Nanobody edits against the PqqD chaperone

The target is the pyrroloquinoline quinone biosynthesis peptide chaperone PqqD from Polyangiaceae.

Target sequence: MIDGASVLRLGARVRLRHDPARGAFVLLAPERVLLLDSIAATILQSCDGQTSVDTMTNKLAETFAGERERIRADVMTLLQDLADKGLVVT

Starting nanobody, numbered sequentially along the chain: QVQLQESGGGLVQAGGSLRLSCAASGNTSSNFIMGWYRQAPGKEREFVAAIWKFGLTDYADSVKGRFTISRDNAKNTVYLQMNSLKPEDTAVYYCASGLNDYWGQGTQVTVSS

The two are predicted to dock like this:
């Protein structure tokens, strides 16, 4: 279970890559190519094995308008979904 | 399985407005992110807007200030209000959910000059 102190990294066979043709980041995994919006890309760029959920939430709050606790809820929802799929790991 | 049904496309004059809807049904566990993408003939599908369950939104630079995404979580429906439409907005608009795991069939938007 992920919490605010959790530090995450991409799964071993998962890559984050910018696709200039689409003007977007993609998440590459063995059986999936996922096109990302900029919020998801920002979150996944922070999955570097050194940044906690609370730290990335604070950075998103500086970049995107919104209440911090709502931003944290969106971050946690995405990261838990990806962890359940093995695309990010603690 | 989630099913995504777009509606609201059509023909409109430049400067006009349209409102697209995307209703999600079935297994909606992926709808914590909902978004719109578009594809013009001969081009790659491109990002338009996304809205997250707890309120984060994002827009492509080309539509900022003209398009507004919103959602009704109780109805599992996302909306795209498109104002000040330009001929370059002409495309098939697709609804997507999750990290774009699921896609609707698309709705045509045609903006005449």

Nothing here is measured in a lab: every structure and every outcome is a computed prediction.

1. What do L99E and N100T do in the binder's CDR3? L99 rests against target L34, L36, L78 and L82, while N100 hydrogen-bonds to the backbone of target L35. Result: The pair is predicted to be tolerated, and the starting design remains the running best. E99 loses target L36 and L82 but forms a salt bridge with K85, which may compensate. T100 keeps the backbone bond.

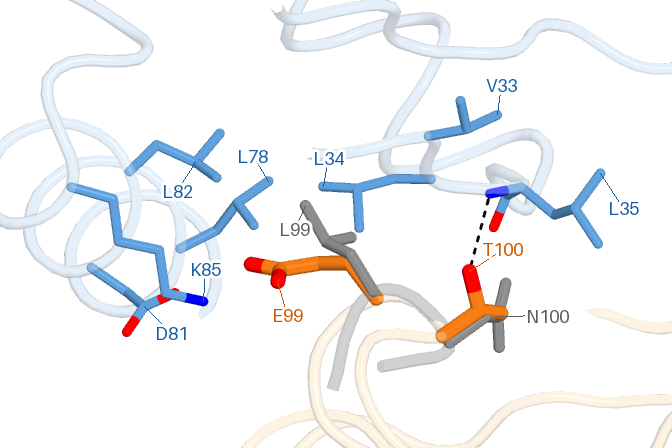
L99E and N100T near target L35, L78 and K85, with old side chains gray, new ones orange and target residues blue. Each close-up shows one of several predicted models, with close polar atoms joined by dashes; the description keeps to bonds found in a majority of the models.

2. How do F32Y, L56A and L99R fare? In CDR1, F32 meets target T77, L78 and D81. In CDR2, L56 touches target I39, F64, I71 and D74, and L99 covers the leucine patch. Result: Predicted affinity holds level, and the edits are dropped. A56 retains only target F64, and R99 only L82. A new hydrogen bond from Y32 to target D81 and extra packing by binder F54 may offset the losses.

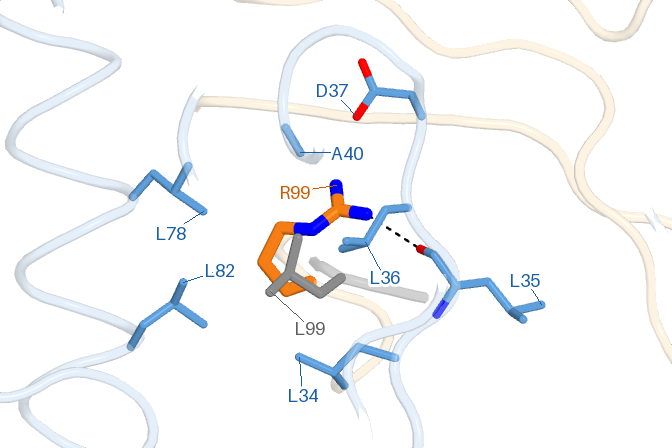
L99R near target L34, L36, L78 and L82.

3. What follows from F54Y and N100V? In CDR2, F54 lies along target helix residues R70, A73 and D74; N100 bonds to target L35. Result: The variant is predicted to be tolerated but is not kept. Y54 repeats the phenylalanine's contacts, and V100 swaps the hydrogen bond for packing against L35, suggesting that this bond is dispensable.

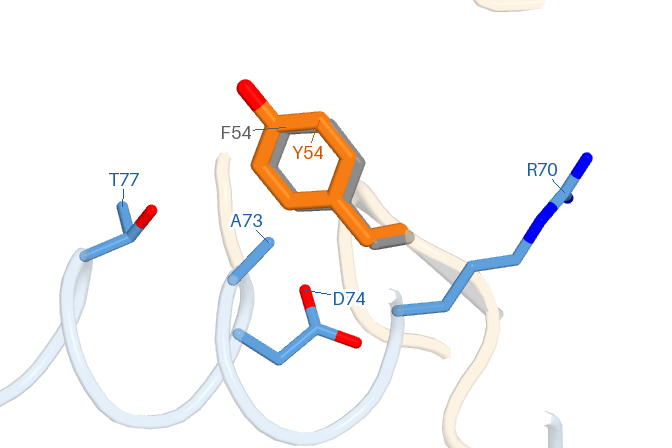
F54Y beside target R70, A73, D74 and T77.

4. What about W52F with F54W? In CDR2, W52 hydrogen-bonds to target D37 and touches I39, A40, I43, D74 and L78, while F54 rests on the helix around D74. Result: The variant comes out behind in the prediction. W54 keeps the old contacts, but F52 loses target D37, A40 and I43. Its ring has no hydrogen-bond donor, a likely cause, though neither edit is tested alone.

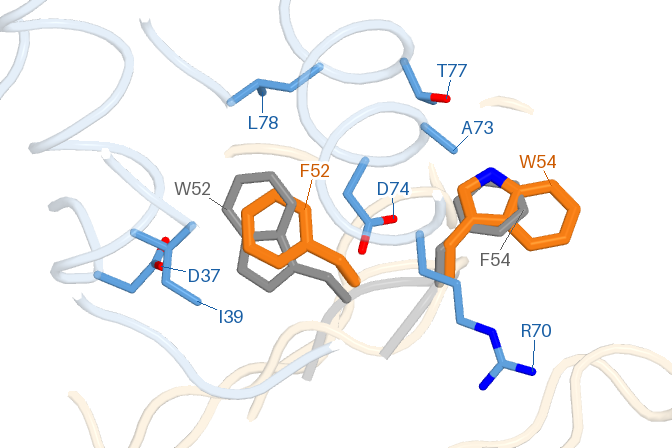
W52F and F54W near target D37, I39, R70 and D74.

5. How does the binder respond to F32V, L99W and N100M? F32 covers target T77, L78 and D81, L99 the leucine patch, and N100 the L35 backbone. Result: Predicted affinity falls. V32 no longer reaches target L78 or D81, W99 loses L36, and M100 only grazes L34 and L35. Poorer packing at several points may add up.

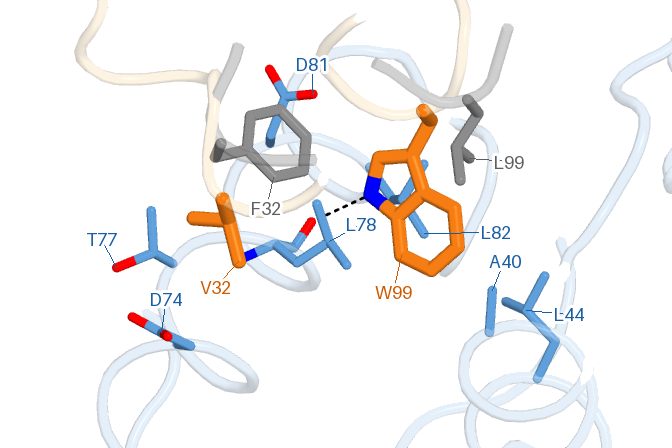
L99W and F32V near target T77, L78, D81 and L82.

6. What happens with F54Q and L56Y? F54 meets target R70, A73 and D74, and L56 sits among target I39, F64 and I71, with a backbone bond to D74. Result: The pair is predicted to be damaging. Q54 and Y56 find hydrogen bonds to target R70 and E67, but Y56 packs only against I71. Binder residues 53 to 56 all lose their backbone bonds to D74, suggesting a displaced loop.

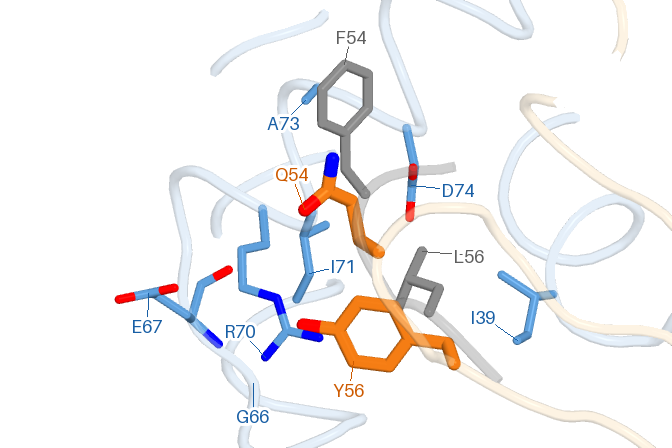
L56Y and F54Q near target I39, E67, R70, I71 and D74.

7. Where do the CDR2 edits W52L, G55N and T57M lead? W52 bonds to target D37 amid broad packing, the G55 backbone bonds to target D74, and T57 skims target I39 and F64. Result: Predicted affinity falls sharply. L52 keeps only I39 and D74, N55 loses the backbone bond, and M57 stays peripheral. Losing holds on both target aspartates probably explains the size of the drop.

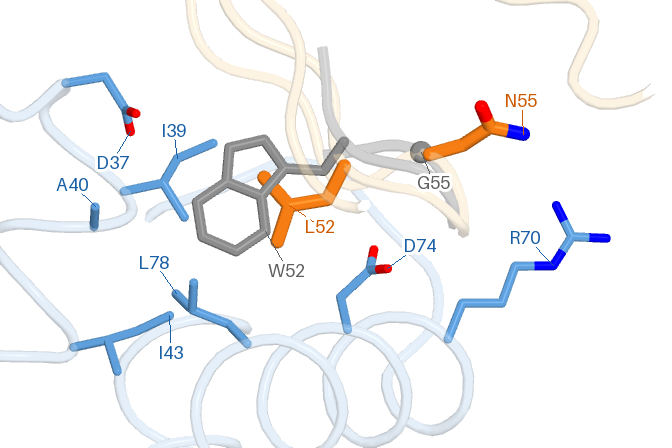
W52L and G55N near target D37, I39, R70 and D74.

8. What is the effect of A50Y, F54K and L56G, all in CDR2? A50 sits against target D37, F54 against R70, A73 and D74, and L56 against I39, F64, I71 and D74. Result: The variant comes out far behind in the prediction. No reliable binding position emerges, so contacts cannot explain why. Tyrosine might crowd D37, while the other edits remove hydrophobic bulk.

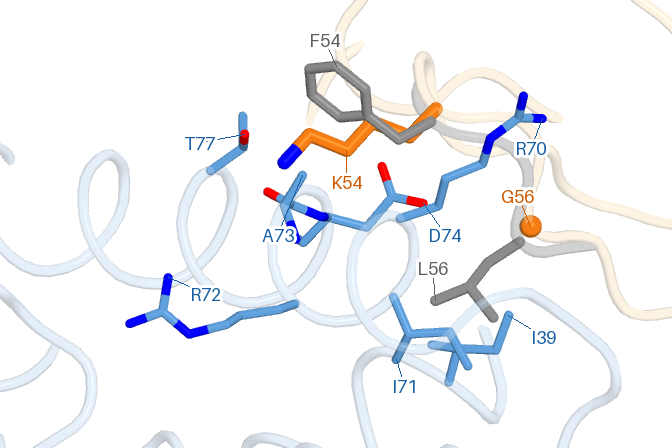
F54K and L56G laid onto the earlier design's pose, near target I39, R70, I71 and D74.

9. What do G55A and L99F bring? G55 offers a backbone bond to target D74, and L99 touches target L34, L36, L78 and L82. Result: The pair is predicted to be advantageous and becomes the running best. A55 keeps its bond and adds packing against target R70 and I71. F99 settles against target L36, A40 and L78, and binder F54 gains a backbone bond to R70. Either edit may improve the fit by filling space.

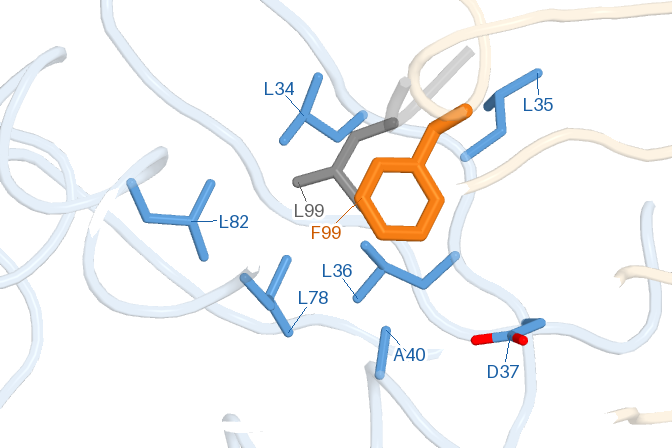
L99F near target L34, L36, A40, L78 and L82.

10. With A55 and F99 in place, how do F32I, L56Y and F99Y fare? F32 touches target T77, L78 and D81, L56 the site around I39 and F64, and F99 target L36, A40 and L78. Result: The set is predicted to be severely damaging. Y99 keeps its packing and adds a hydrogen bond to target D37, but I32 loses D81 and Y56 loses I39 and D74. Binder K53 again gives up its D74 bond, so tyrosine at 56 may be too bulky.

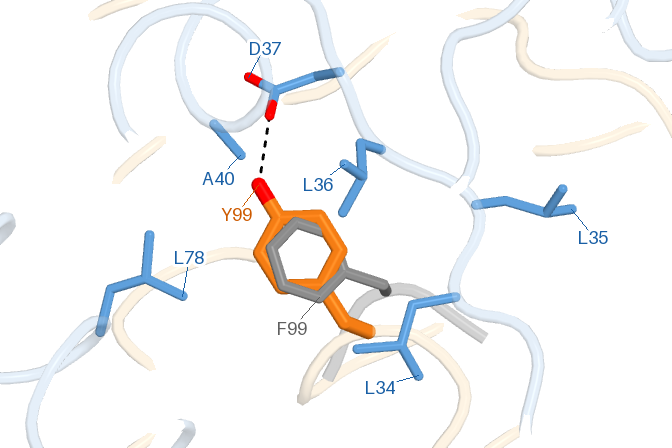
F99Y near target L36, D37, A40 and L78.

11. What comes of W52Y and T57I? W52 bonds to target D37 and reaches I39, A40, I43, D74 and L78; T57 only brushes target I39 and F64. Result: Predicted affinity rises, and both edits join the running best. Y52 keeps the D37 bond through its hydroxyl but packs against fewer residues, and I57 remains marginal. Their own contacts do not explain the gain, although new packing elsewhere, including binder R45 against target L35, may contribute.

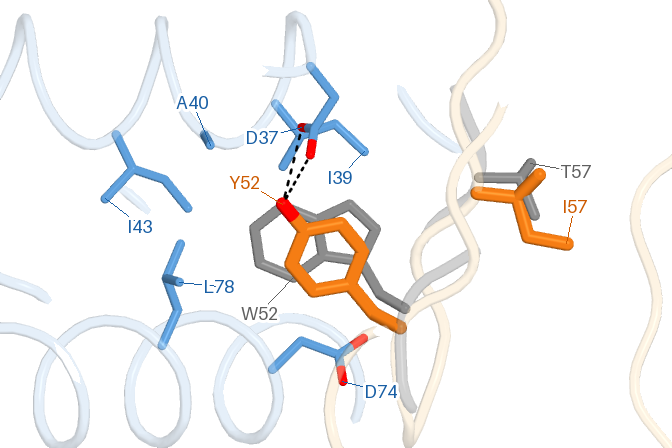
W52Y and T57I near target D37, I39, A40 and D74.

12. How do Y52F and F54R compare with the running best? Y52 hydrogen-bonds to target D37, while F54 lies on target R70, A73 and D74. Result: The variant comes out behind in the prediction. R54 adds a salt bridge with target D74 and hydrogen bonds to A73 and T77, yet F52 loses D37, and framework contacts with target R22 and L35 weaken. As in variant 4, the missing donor at 52 is a likely cause.

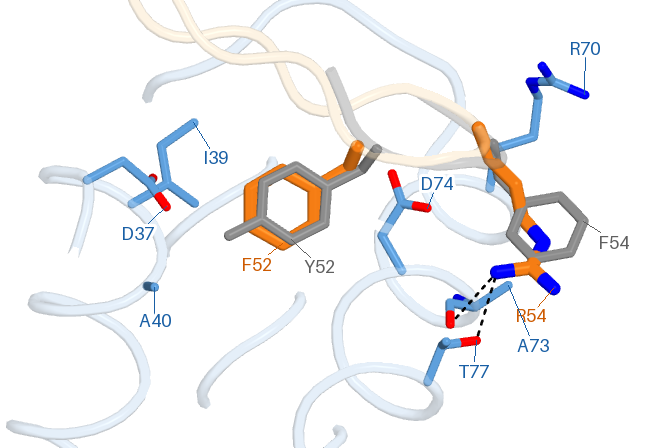
Y52F and F54R near target D37, A73, D74 and T77.

13. What do N31I, F32Y and G98N do together? N31 in CDR1 and G98 in CDR3 have no lasting contact with the target, while F32 rests on target T77, L78 and D81. Result: The variant comes out ahead in the prediction and becomes the running best. Y32 keeps that packing and hydrogen-bonds to D81. Binder Y52, D58 and N100 gain bonds to the target backbone. I31 and N98 still make no steady contact but may shape the loops, so Y32 cannot take sole credit.

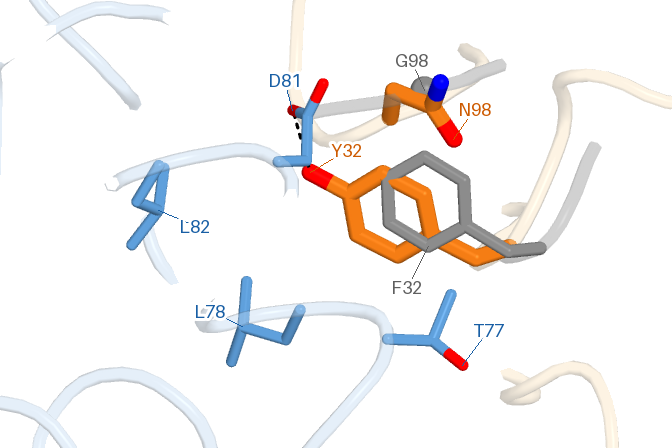
F32Y and G98N near target T77, L78 and D81.

14. What about I33V, F54E and D101E? I33 in CDR1 grazes target D37, and F54 lies on target R70, A73 and D74. D101 in CDR3 pairs with target K85 but sits near the like-charged D81. Result: The edits are predicted to be tolerated, leaving the running best unchanged. V33 stays marginal, E101 keeps its salt bridge, and E54 forms one with R70. That may balance the loss of A73 packing and of bonds to the target backbone.

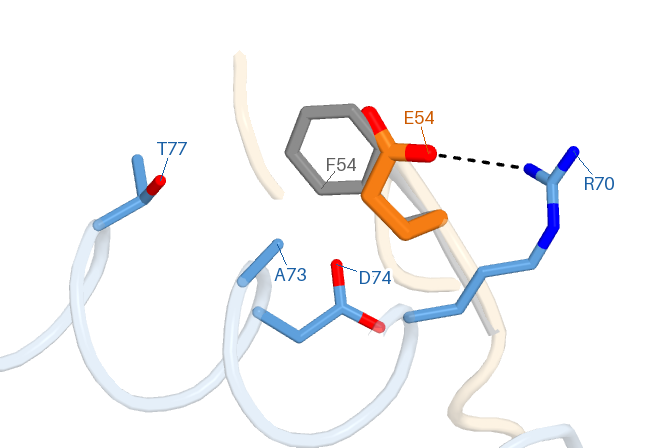
F54E beside target R70, A73, D74 and T77.

15. What happens with F99V and D101R? F99 now contacts target L34, L36, A40 and L78, and D101 forms the salt bridge with target K85. Result: Predicted affinity falls steeply. The complex has no dependable modelled arrangement, so any reason is tentative. Valine may be too short for the patch, and arginine would put a positive charge beside K85.

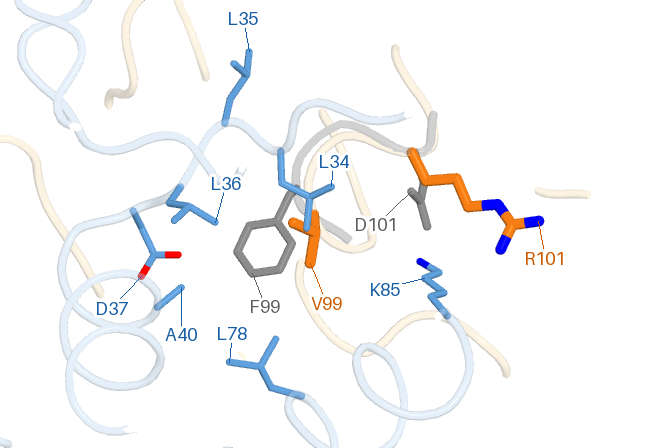
F99V and D101R laid onto the earlier design's pose, near target L36, L78 and K85.

16. How do D58M and F99D fare? D58 in CDR2 hydrogen-bonds to target S38 and the backbone of S38 and I39, while F99 fills the patch around target L36 and L78. Result: The pair is predicted to be strongly damaging. M58 touches target I39 and F64 but loses the hydrogen bonds. D99 loses the packing and lies near the negative target D81. Unlike the longer glutamate of variant 1, it makes no compensating salt bridge with K85, which may deepen the loss.

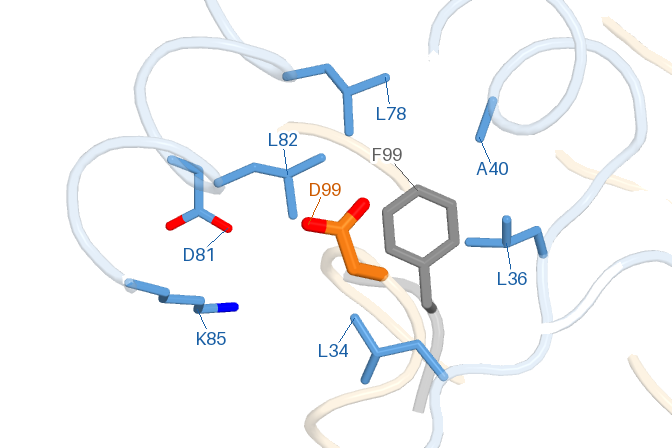
F99D near target L36, L78, D81 and K85.

The best design overall is variant 13, carrying N31I, F32Y, W52Y, G55A, T57I, G98N and L99F. It comes out far ahead of the start in the prediction, with a confidently modelled interface.

Final sequence: QVQLQESGGGLVQAGGSLRLSCAASGNTSSIYIMGWYRQAPGKEREFVAAIYKFALIDYADSVKGRFTISRDNAKNTVYLQMNSLKPEDTAVYYCASNFNDYWGQGTQVTVSS

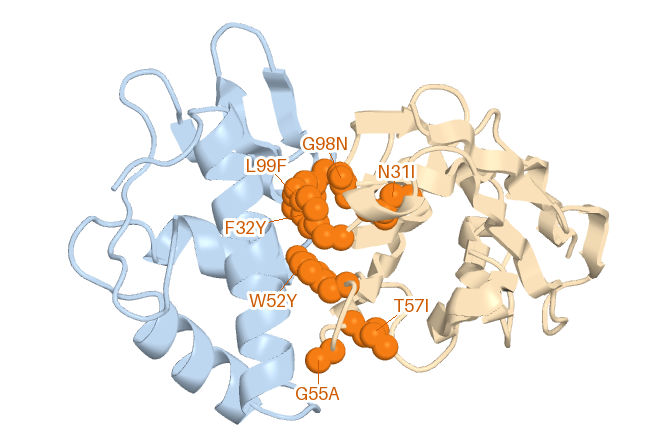
The whole final complex, with the target pale blue, the binder pale orange and side chains that differ from the start as orange spheres.

The predictions favor a binder that holds both target D37 and D74. Binder position 52 suits an aromatic hydrogen-bond donor, tyrosine or tryptophan, facing D37. The backbone of binder residues 53 to 56 engages D74, with a small alanine at 55 and leucine at 56 against target I39, F64 and I71. Position 54 is more permissive, accepting tyrosine or glutamate as well as phenylalanine.

Around target L78, the favored binder residues are phenylalanine at 99 and tyrosine at 32, which also bonds to target D81. Aspartate at binder 58 bonds to target S38, and an acidic residue at 101 pairs with target K85. Binder framework residues Y37, E44, R45 and W103 add contacts at target R22 and L35.

The predictions argue against removing the donor at binder 52, putting tyrosine at 56, shortening 99 to valine or aspartate, stripping the hydrogen bonds from 58, or reversing the charge at 101. Each of these comes with other edits, so its individual cost remains an inference.